Target, archaeal large ribosomal subunit protein eL14: MSMIEVGAVCVKTYGREKGRRCVVIDTIDKNFVLVTGPPEVTGVKRRRANIKHLEPTGEKIDVKKGSSDEEVAQALQKKGQPQPPRKKSRHATSKTEKGHADE

Starting minibinder, 90 residues: QSLRERRYDDAIDRAQEKVGYYLSDAEVDRLVDLMLAAKSKREAERYIDEYLEVLKEYYRENGYSVPILERVFKTAKEELRKEGLLPKPQ

Predicted starting complex, target first:
Amino acid sequence: MSMIEVGAVCVKTYGREKGRRCVVIDTIDKNFVLVTGPPEVTGVKRRRANIKHLEPTGEKIDVKKGSSDEEVAQALQKKGQPQPPRKKSRHATSKTEKGHADE
Amino acid sequence: QSLRERRYDDAIDRAQEKVGYYLSDAEVDRLVDLMLAAKSKREAERYIDEYLEVLKEYYRENGYSVPILERVFKTAKEELRKEGLLPKPQ
Repeated sequence: MSMIEVGAVCVKTYGREKGRRCVVIDTIDKNFVLVTGPPEVTGVKRRRANIKHLEPTGEKIDVKKGSSDEEVAQALQKKGQPQPPRKKSRHATSKTEKGHADE
Repeated sequence: QSLRERRYDDAIDRAQEKVGYYLSDAEVDRLVDLMLAAKSKREAERYIDEYLEVLKEYYRENGYSVPILERVFKTAKEELRKEGLLPKPQ
């Protein structure tokens, strides 16, 4: 529920960006993470954010640590399209990228 | 968000990218609020300098890097001066 990790989608609860959604793109220390909306999607600029100022939505997107605003924006667009679950899991097993559609 | 507010925010962003260090959301919000409250460019610069001194104390107390904070503030002031938002040294 309150897991704040890379890819987590959160709502800011503090400041002039309060109420806007953002994505965690790095864990910096016990108090701070790096976030972006990015600005063109949610209006949230790339900033360090205190975890006390974030409310996790429970959603997570597939982005890498330190992802660019463009990469995050693309990942957010992809999440907006309903897709059936696949063999995407947190398992250590490596998976090849699949180009085939299972519609 | 007003045009002036965006110009402050954008100048800070450019400074952060140049230095490679991102201020916290609270720190950026405070800087923008201070500049919006200032009645002159000289007053805005004083507020920024005073806030830096407050933050340096917090950074020291928490073991964060004071030199990198100073670099971001110095660079932000340079960006703001280029925009005509802080006074020139003439």

The site was strongly basic, built around target K12, R16 and the run from K45 to R48. Acidic side chains on binder helices 1 and 2 formed salt bridges there, while the connecting loop lay against target R48. All structures and binding outcomes were predicted from modeled complexes rather than measured. Each design was made from, and compared with, the best so far, called the reference.

## Design 1: Y64F

Binder loop residue Y64, which grazed target D29 and F32, was replaced with phenylalanine. Predicted binding declined. The variant could not be placed reliably on the target, so the role of the missing hydroxyl was unclear.

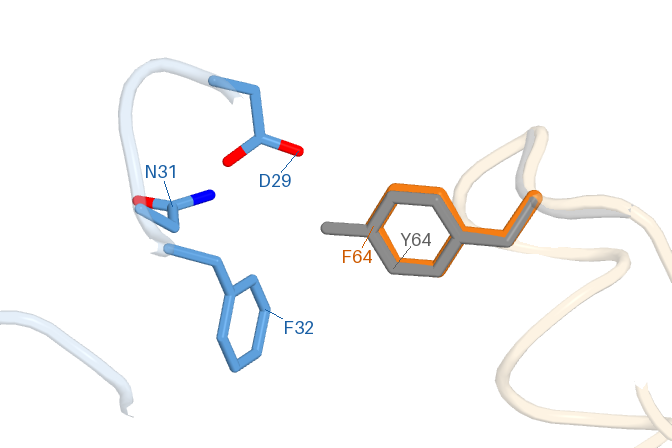
Y64F overlaid on the reference pose near target D29, N31 and F32, with the old side chain gray, the new one orange and target residues blue. Only one of the repeated predictions is pictured each time, with dashes for its possible hydrogen bonds; a bond that most other predictions lack is treated as absent in the text.

## Design 2: D25S

In helix 2, binder D25 formed a salt bridge with target K12 and touched A49. With D25S, predicted affinity improved, and this design became the reference. Serine hydrogen-bonded to K12 and the backbone of target R48, while preserving the existing bond between backbones. A small polar group probably fitted this close approach better.

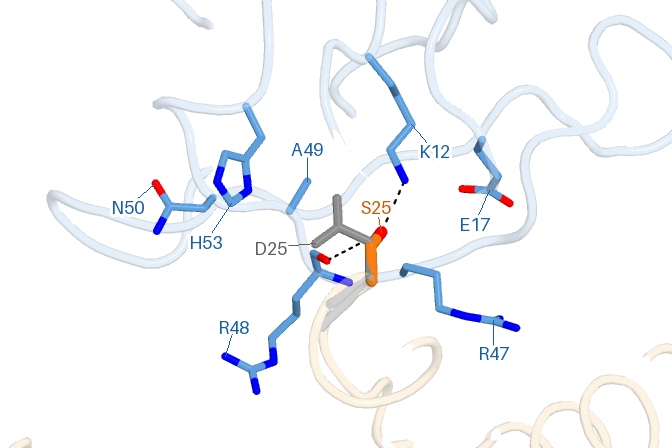
D25S among target K12, R47, R48 and A49.

## Design 3: S25W

S25W replaced the serine bonded to target K12 and R48 with a large aromatic residue. The prediction classed it as affinity-reducing. Tryptophan reached target C22, V35, V44 and L54, among others, but the binder shifted. Accommodating the ring apparently cost more than the added packing returned.

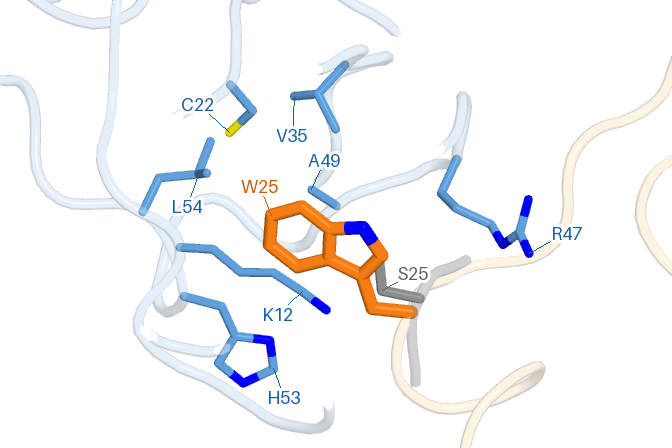
S25W among target K12, C22, V35, H53 and L54.

## Design 4: Y64F

Y64F was made again, now with binder Y64 touching and hydrogen-bonding to target D29. The result was a decline in modeled binding. Phenylalanine held no lasting contact and the pose moved, suggesting that the hydroxyl helped tether this loop.

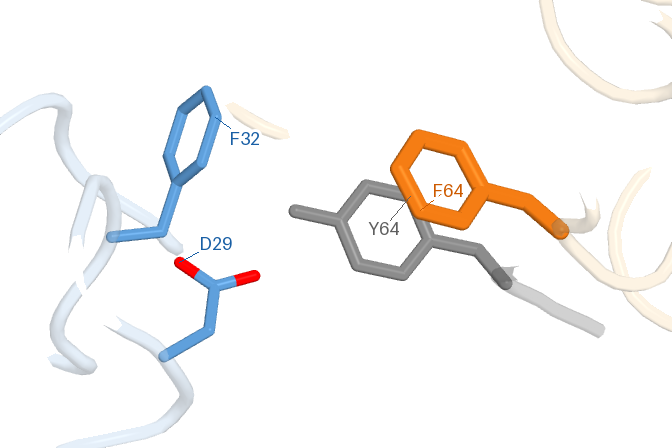
Y64F near target D29 and F32.

## Design 5: V28W

V28W enlarged a helix 2 side chain that rested against target R47. Computed affinity fell below that of the reference. Tryptophan still touched R47, but binder D9 lost its salt bridge to that arginine, and binder D10 its bridge to target K45. The bulk probably disturbed these charge pairs.

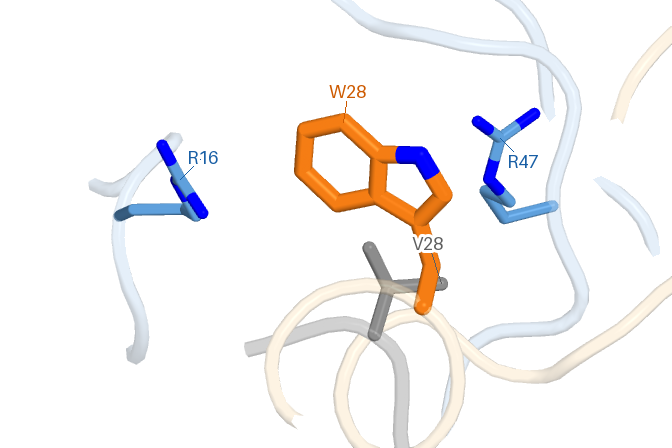
V28W with target R16 and R47.

## Design 6: S24A

S24A removed the hydroxyl from a loop residue lying against target R48. The replacement was predicted to enhance affinity and was carried forward with D25S. Alanine kept the contact, although binder S25 lost its side-chain hydrogen bond to the R48 backbone. The contacts did not explain the gain.

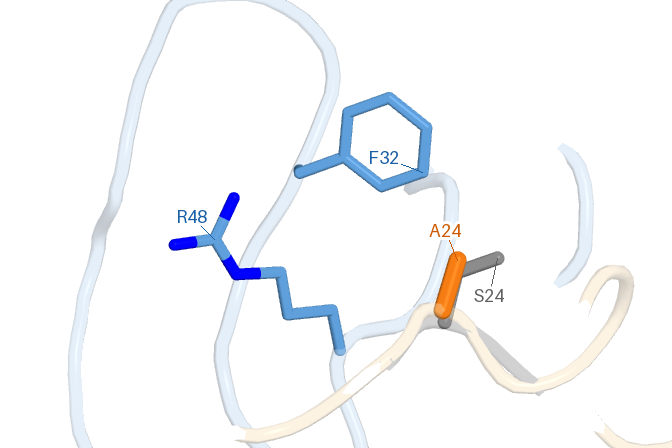
S24A beside target F32 and R48.

## Design 7: D13I

In helix 1, binder D13 touched target K45 and formed a salt bridge with R47. Replacing it with isoleucine lowered predicted binding. The K45 contact survived but the bridge did not, so the lost charge was a likely cause.

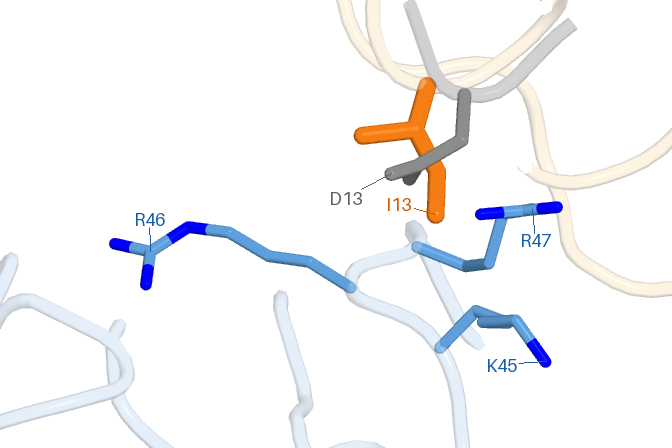
D13I with target K45, R46 and R47.

## Design 8: D29V

D29V replaced a helix 2 aspartate that lay against target R16 and hydrogen-bonded to its backbone. Expected affinity dropped far below the reference, and no dependable pose emerged. A valine side chain cannot accept hydrogen bonds or complement arginine's charge, which may explain the loss.

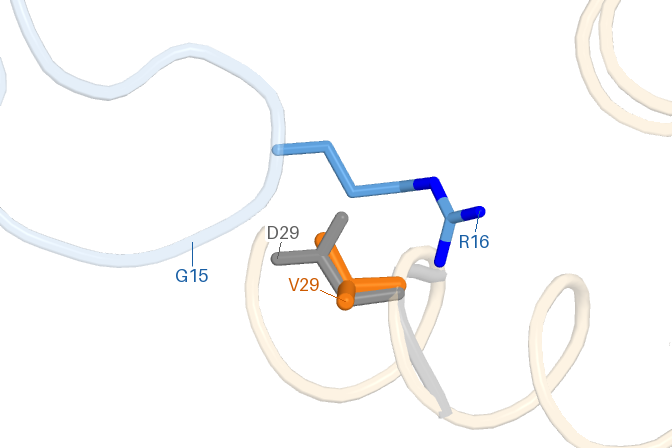
D29V overlaid on the reference pose near target G15 and R16.

## Design 9: Q1E

Q1E added a negative charge at the binder's first residue, which had no persistent target contact. The prediction classed it as strongly affinity-enhancing, and it joined D25S and S24A in the reference.

Glutamate made no lasting contact either, but the binder settled differently. Binder E5 now packed against target R16, and binder Y21 gained contact with target R46 and a backbone hydrogen bond to R48. Binder D13 lost its bridge to target R47, and binder Y22 left target L34 and R46. Long-range attraction to the basic target may have contributed, though no direct contact at position 1 accounted for the gain.

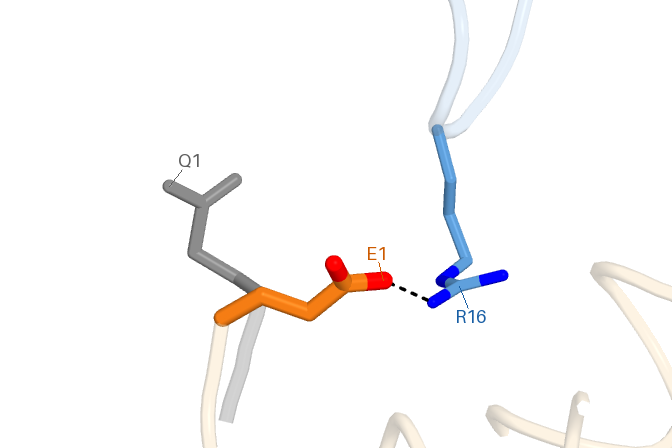
Q1E and target R16, with the previous binder overlaid on the new pose.

## Design 10: D13L

Binder D13, now touching only target K45, was changed to leucine. Predicted binding declined sharply. Leucine merely brushed target K45 and R46, and the pose shifted, undoing the contacts binder E5 and Y21 had just gained. As with isoleucine, a hydrophobic group seemed poorly suited to this basic patch.

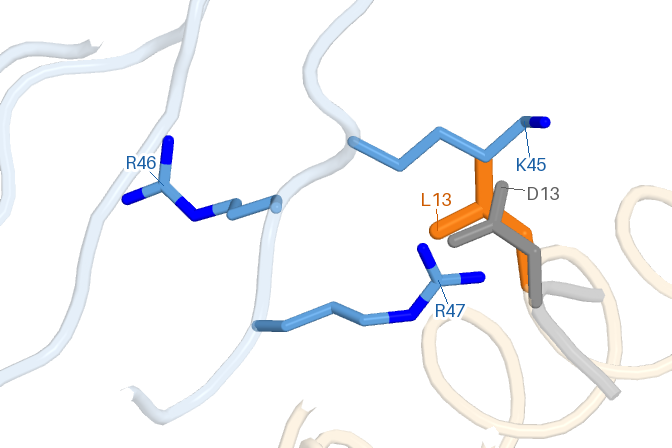
D13L with target K45, R46 and R47.

## Design 11: E27Y

In helix 2, binder E27 contacted target H100 and A101 and hydrogen-bonded to the A101 backbone. With E27Y, modeled affinity was greatly diminished. The variant's placement was uncertain, but the rigid ring may have been unable to reproduce glutamate's hold on the target's tail.

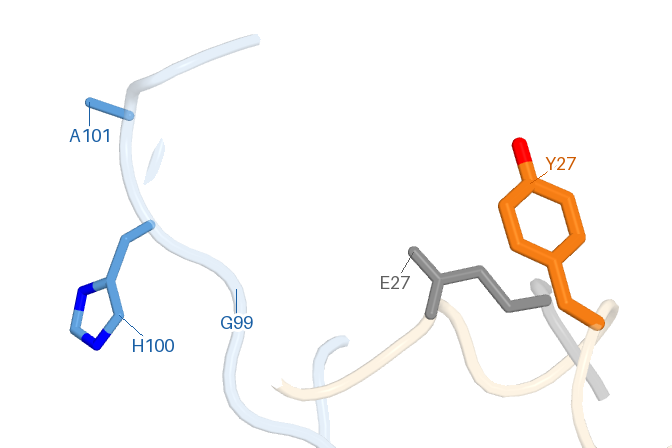
E27Y near target G99, H100 and A101.

## Design 12: V28W

V28W was repeated in the updated reference, where valine still lay against target R47. It was predicted to be strongly affinity-reducing. Tryptophan retained that contact while the binder moved, again suggesting too little room for a large ring.

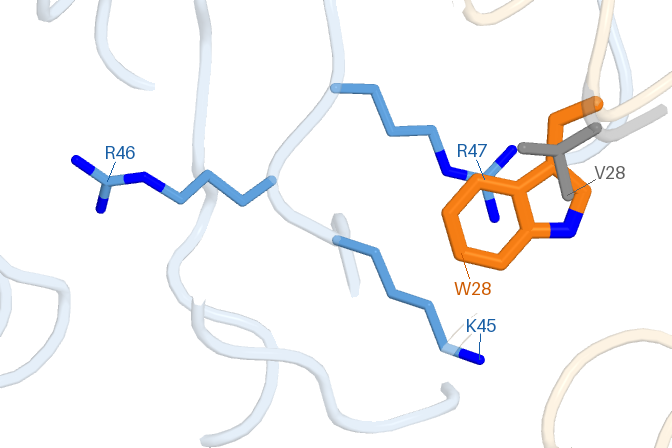
V28W with target K45, R46 and R47.

## Design 13: D29Q

Binder D29, which held target R16 through packing, a salt bridge and a hydrogen bond to its backbone, became glutamine. The outcome was a steep decline in computed binding, with no reliable pose. Since a polar amide failed as valine had, the short, charged side chain was probably what mattered.

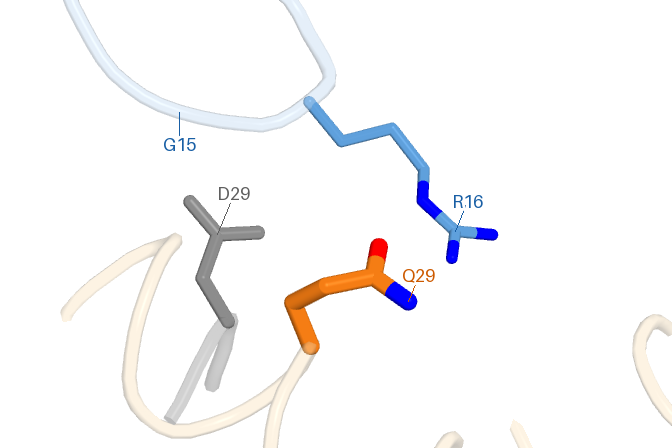
D29Q near target G15 and R16.

## Design 14: I68N

I68N replaced a helix 4 residue that packed against target E97. Predicted affinity diminished relative to the reference. Asparagine found no stable partner, and in the altered pose binder Y21 lost contacts with target R46 and R48, as did binder A24 with target F32. Isoleucine's nonpolar surface may have helped orient the binder.

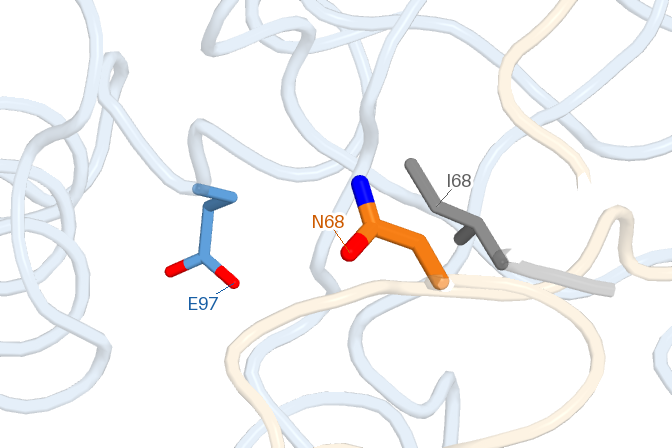
I68N near target E97.

## Design 15: D10N

D10N neutralized a helix 1 residue that formed a salt bridge with target K45. Modeling classed it as strongly affinity-reducing. Asparagine hydrogen-bonded to K45, and the pose shifted so that binder D13 bridged to target K45 and R47. These bonds apparently could not substitute for a charge at position 10.

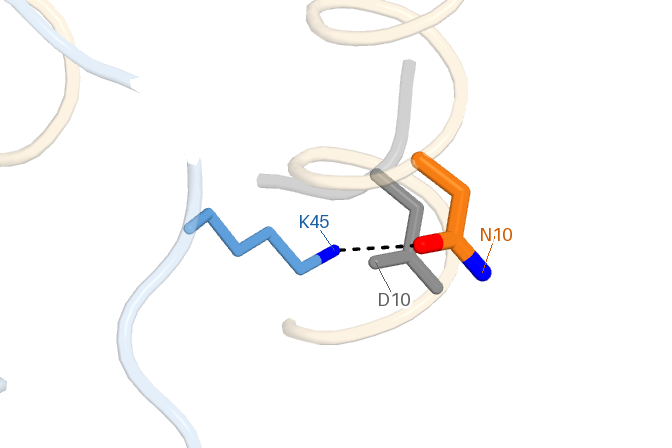
D10N beside target K45.

## Design 16: R30M

Binder R30, in helix 2 and without sustained target contact, was changed to methionine. Predicted binding was about the same, and the reference was kept. Although the pose moved, methionine also stayed clear of the target, consistent with a position that contributed little.

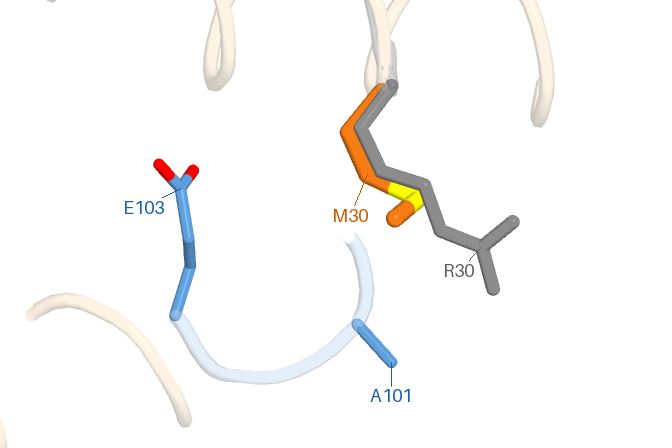
R30M with target A101 and E103.

## Design 17: V28Y

V28Y placed tyrosine where valine met target R47. Expected affinity fell far below the reference. Tyrosine still touched R47, and binder D29 gained a salt bridge to it, but the pose shifted and binder A24 lost target R48. Like tryptophan, tyrosine was probably too large.

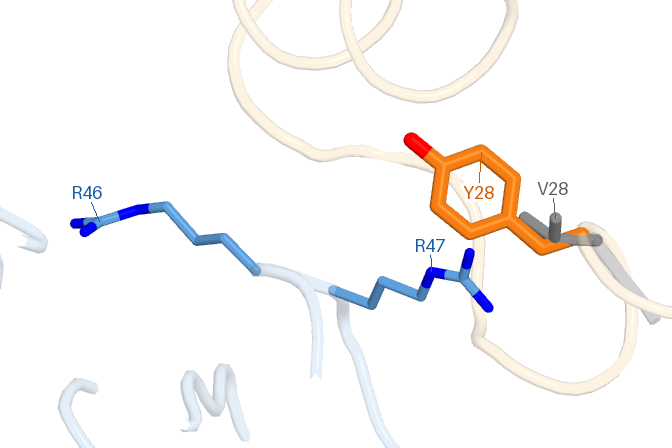
V28Y beside target R46 and R47.

## What the predictions favored

Design 9, carrying Q1E, S24A and D25S, was the best overall, with far better predicted binding than the start.

Its sequence: ESLRERRYDDAIDRAQEKVGYYLASAEVDRLVDLMLAAKSKREAERYIDEYLEVLKEYYRENGYSVPILERVFKTAKEELRKEGLLPKPQ

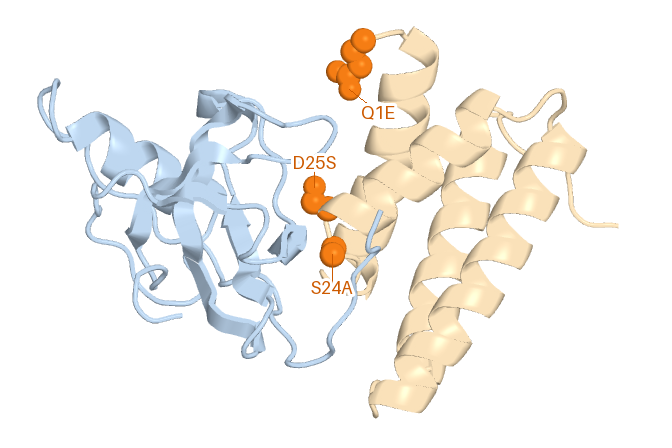
The final complex, with the target pale blue, the binder pale orange and the side chains from Q1E, S24A and D25S as orange spheres.

The predictions favored an acidic binder face. Binder E5, D9, D10 and D29 supplied the salt bridges to the target's R16, K45 and R47 cluster. Even neutral amides fared badly at positions 10 and 29, and aspartate was preferred to hydrophobic residues at 13. Glutamate was also favored at position 1, outside the contact surface.

At the center, the models favored small side chains: alanine at binder position 24, serine at 25 to hydrogen-bond with target K12, and valine at 28 against target R47. The backbones of binder Y21 and S25 bonded to target R48. At the edges, the preferred residues were binder E27 for its bond to target A101, binder Y64 for its hydroxyl toward target D29, and nonpolar binder I68 against target E97.

The changes to avoid, by these predictions, were neutralizing the interface acids, removing those edge contacts, and placing bulky aromatic rings at positions 25 or 28, even when they touched more of the target.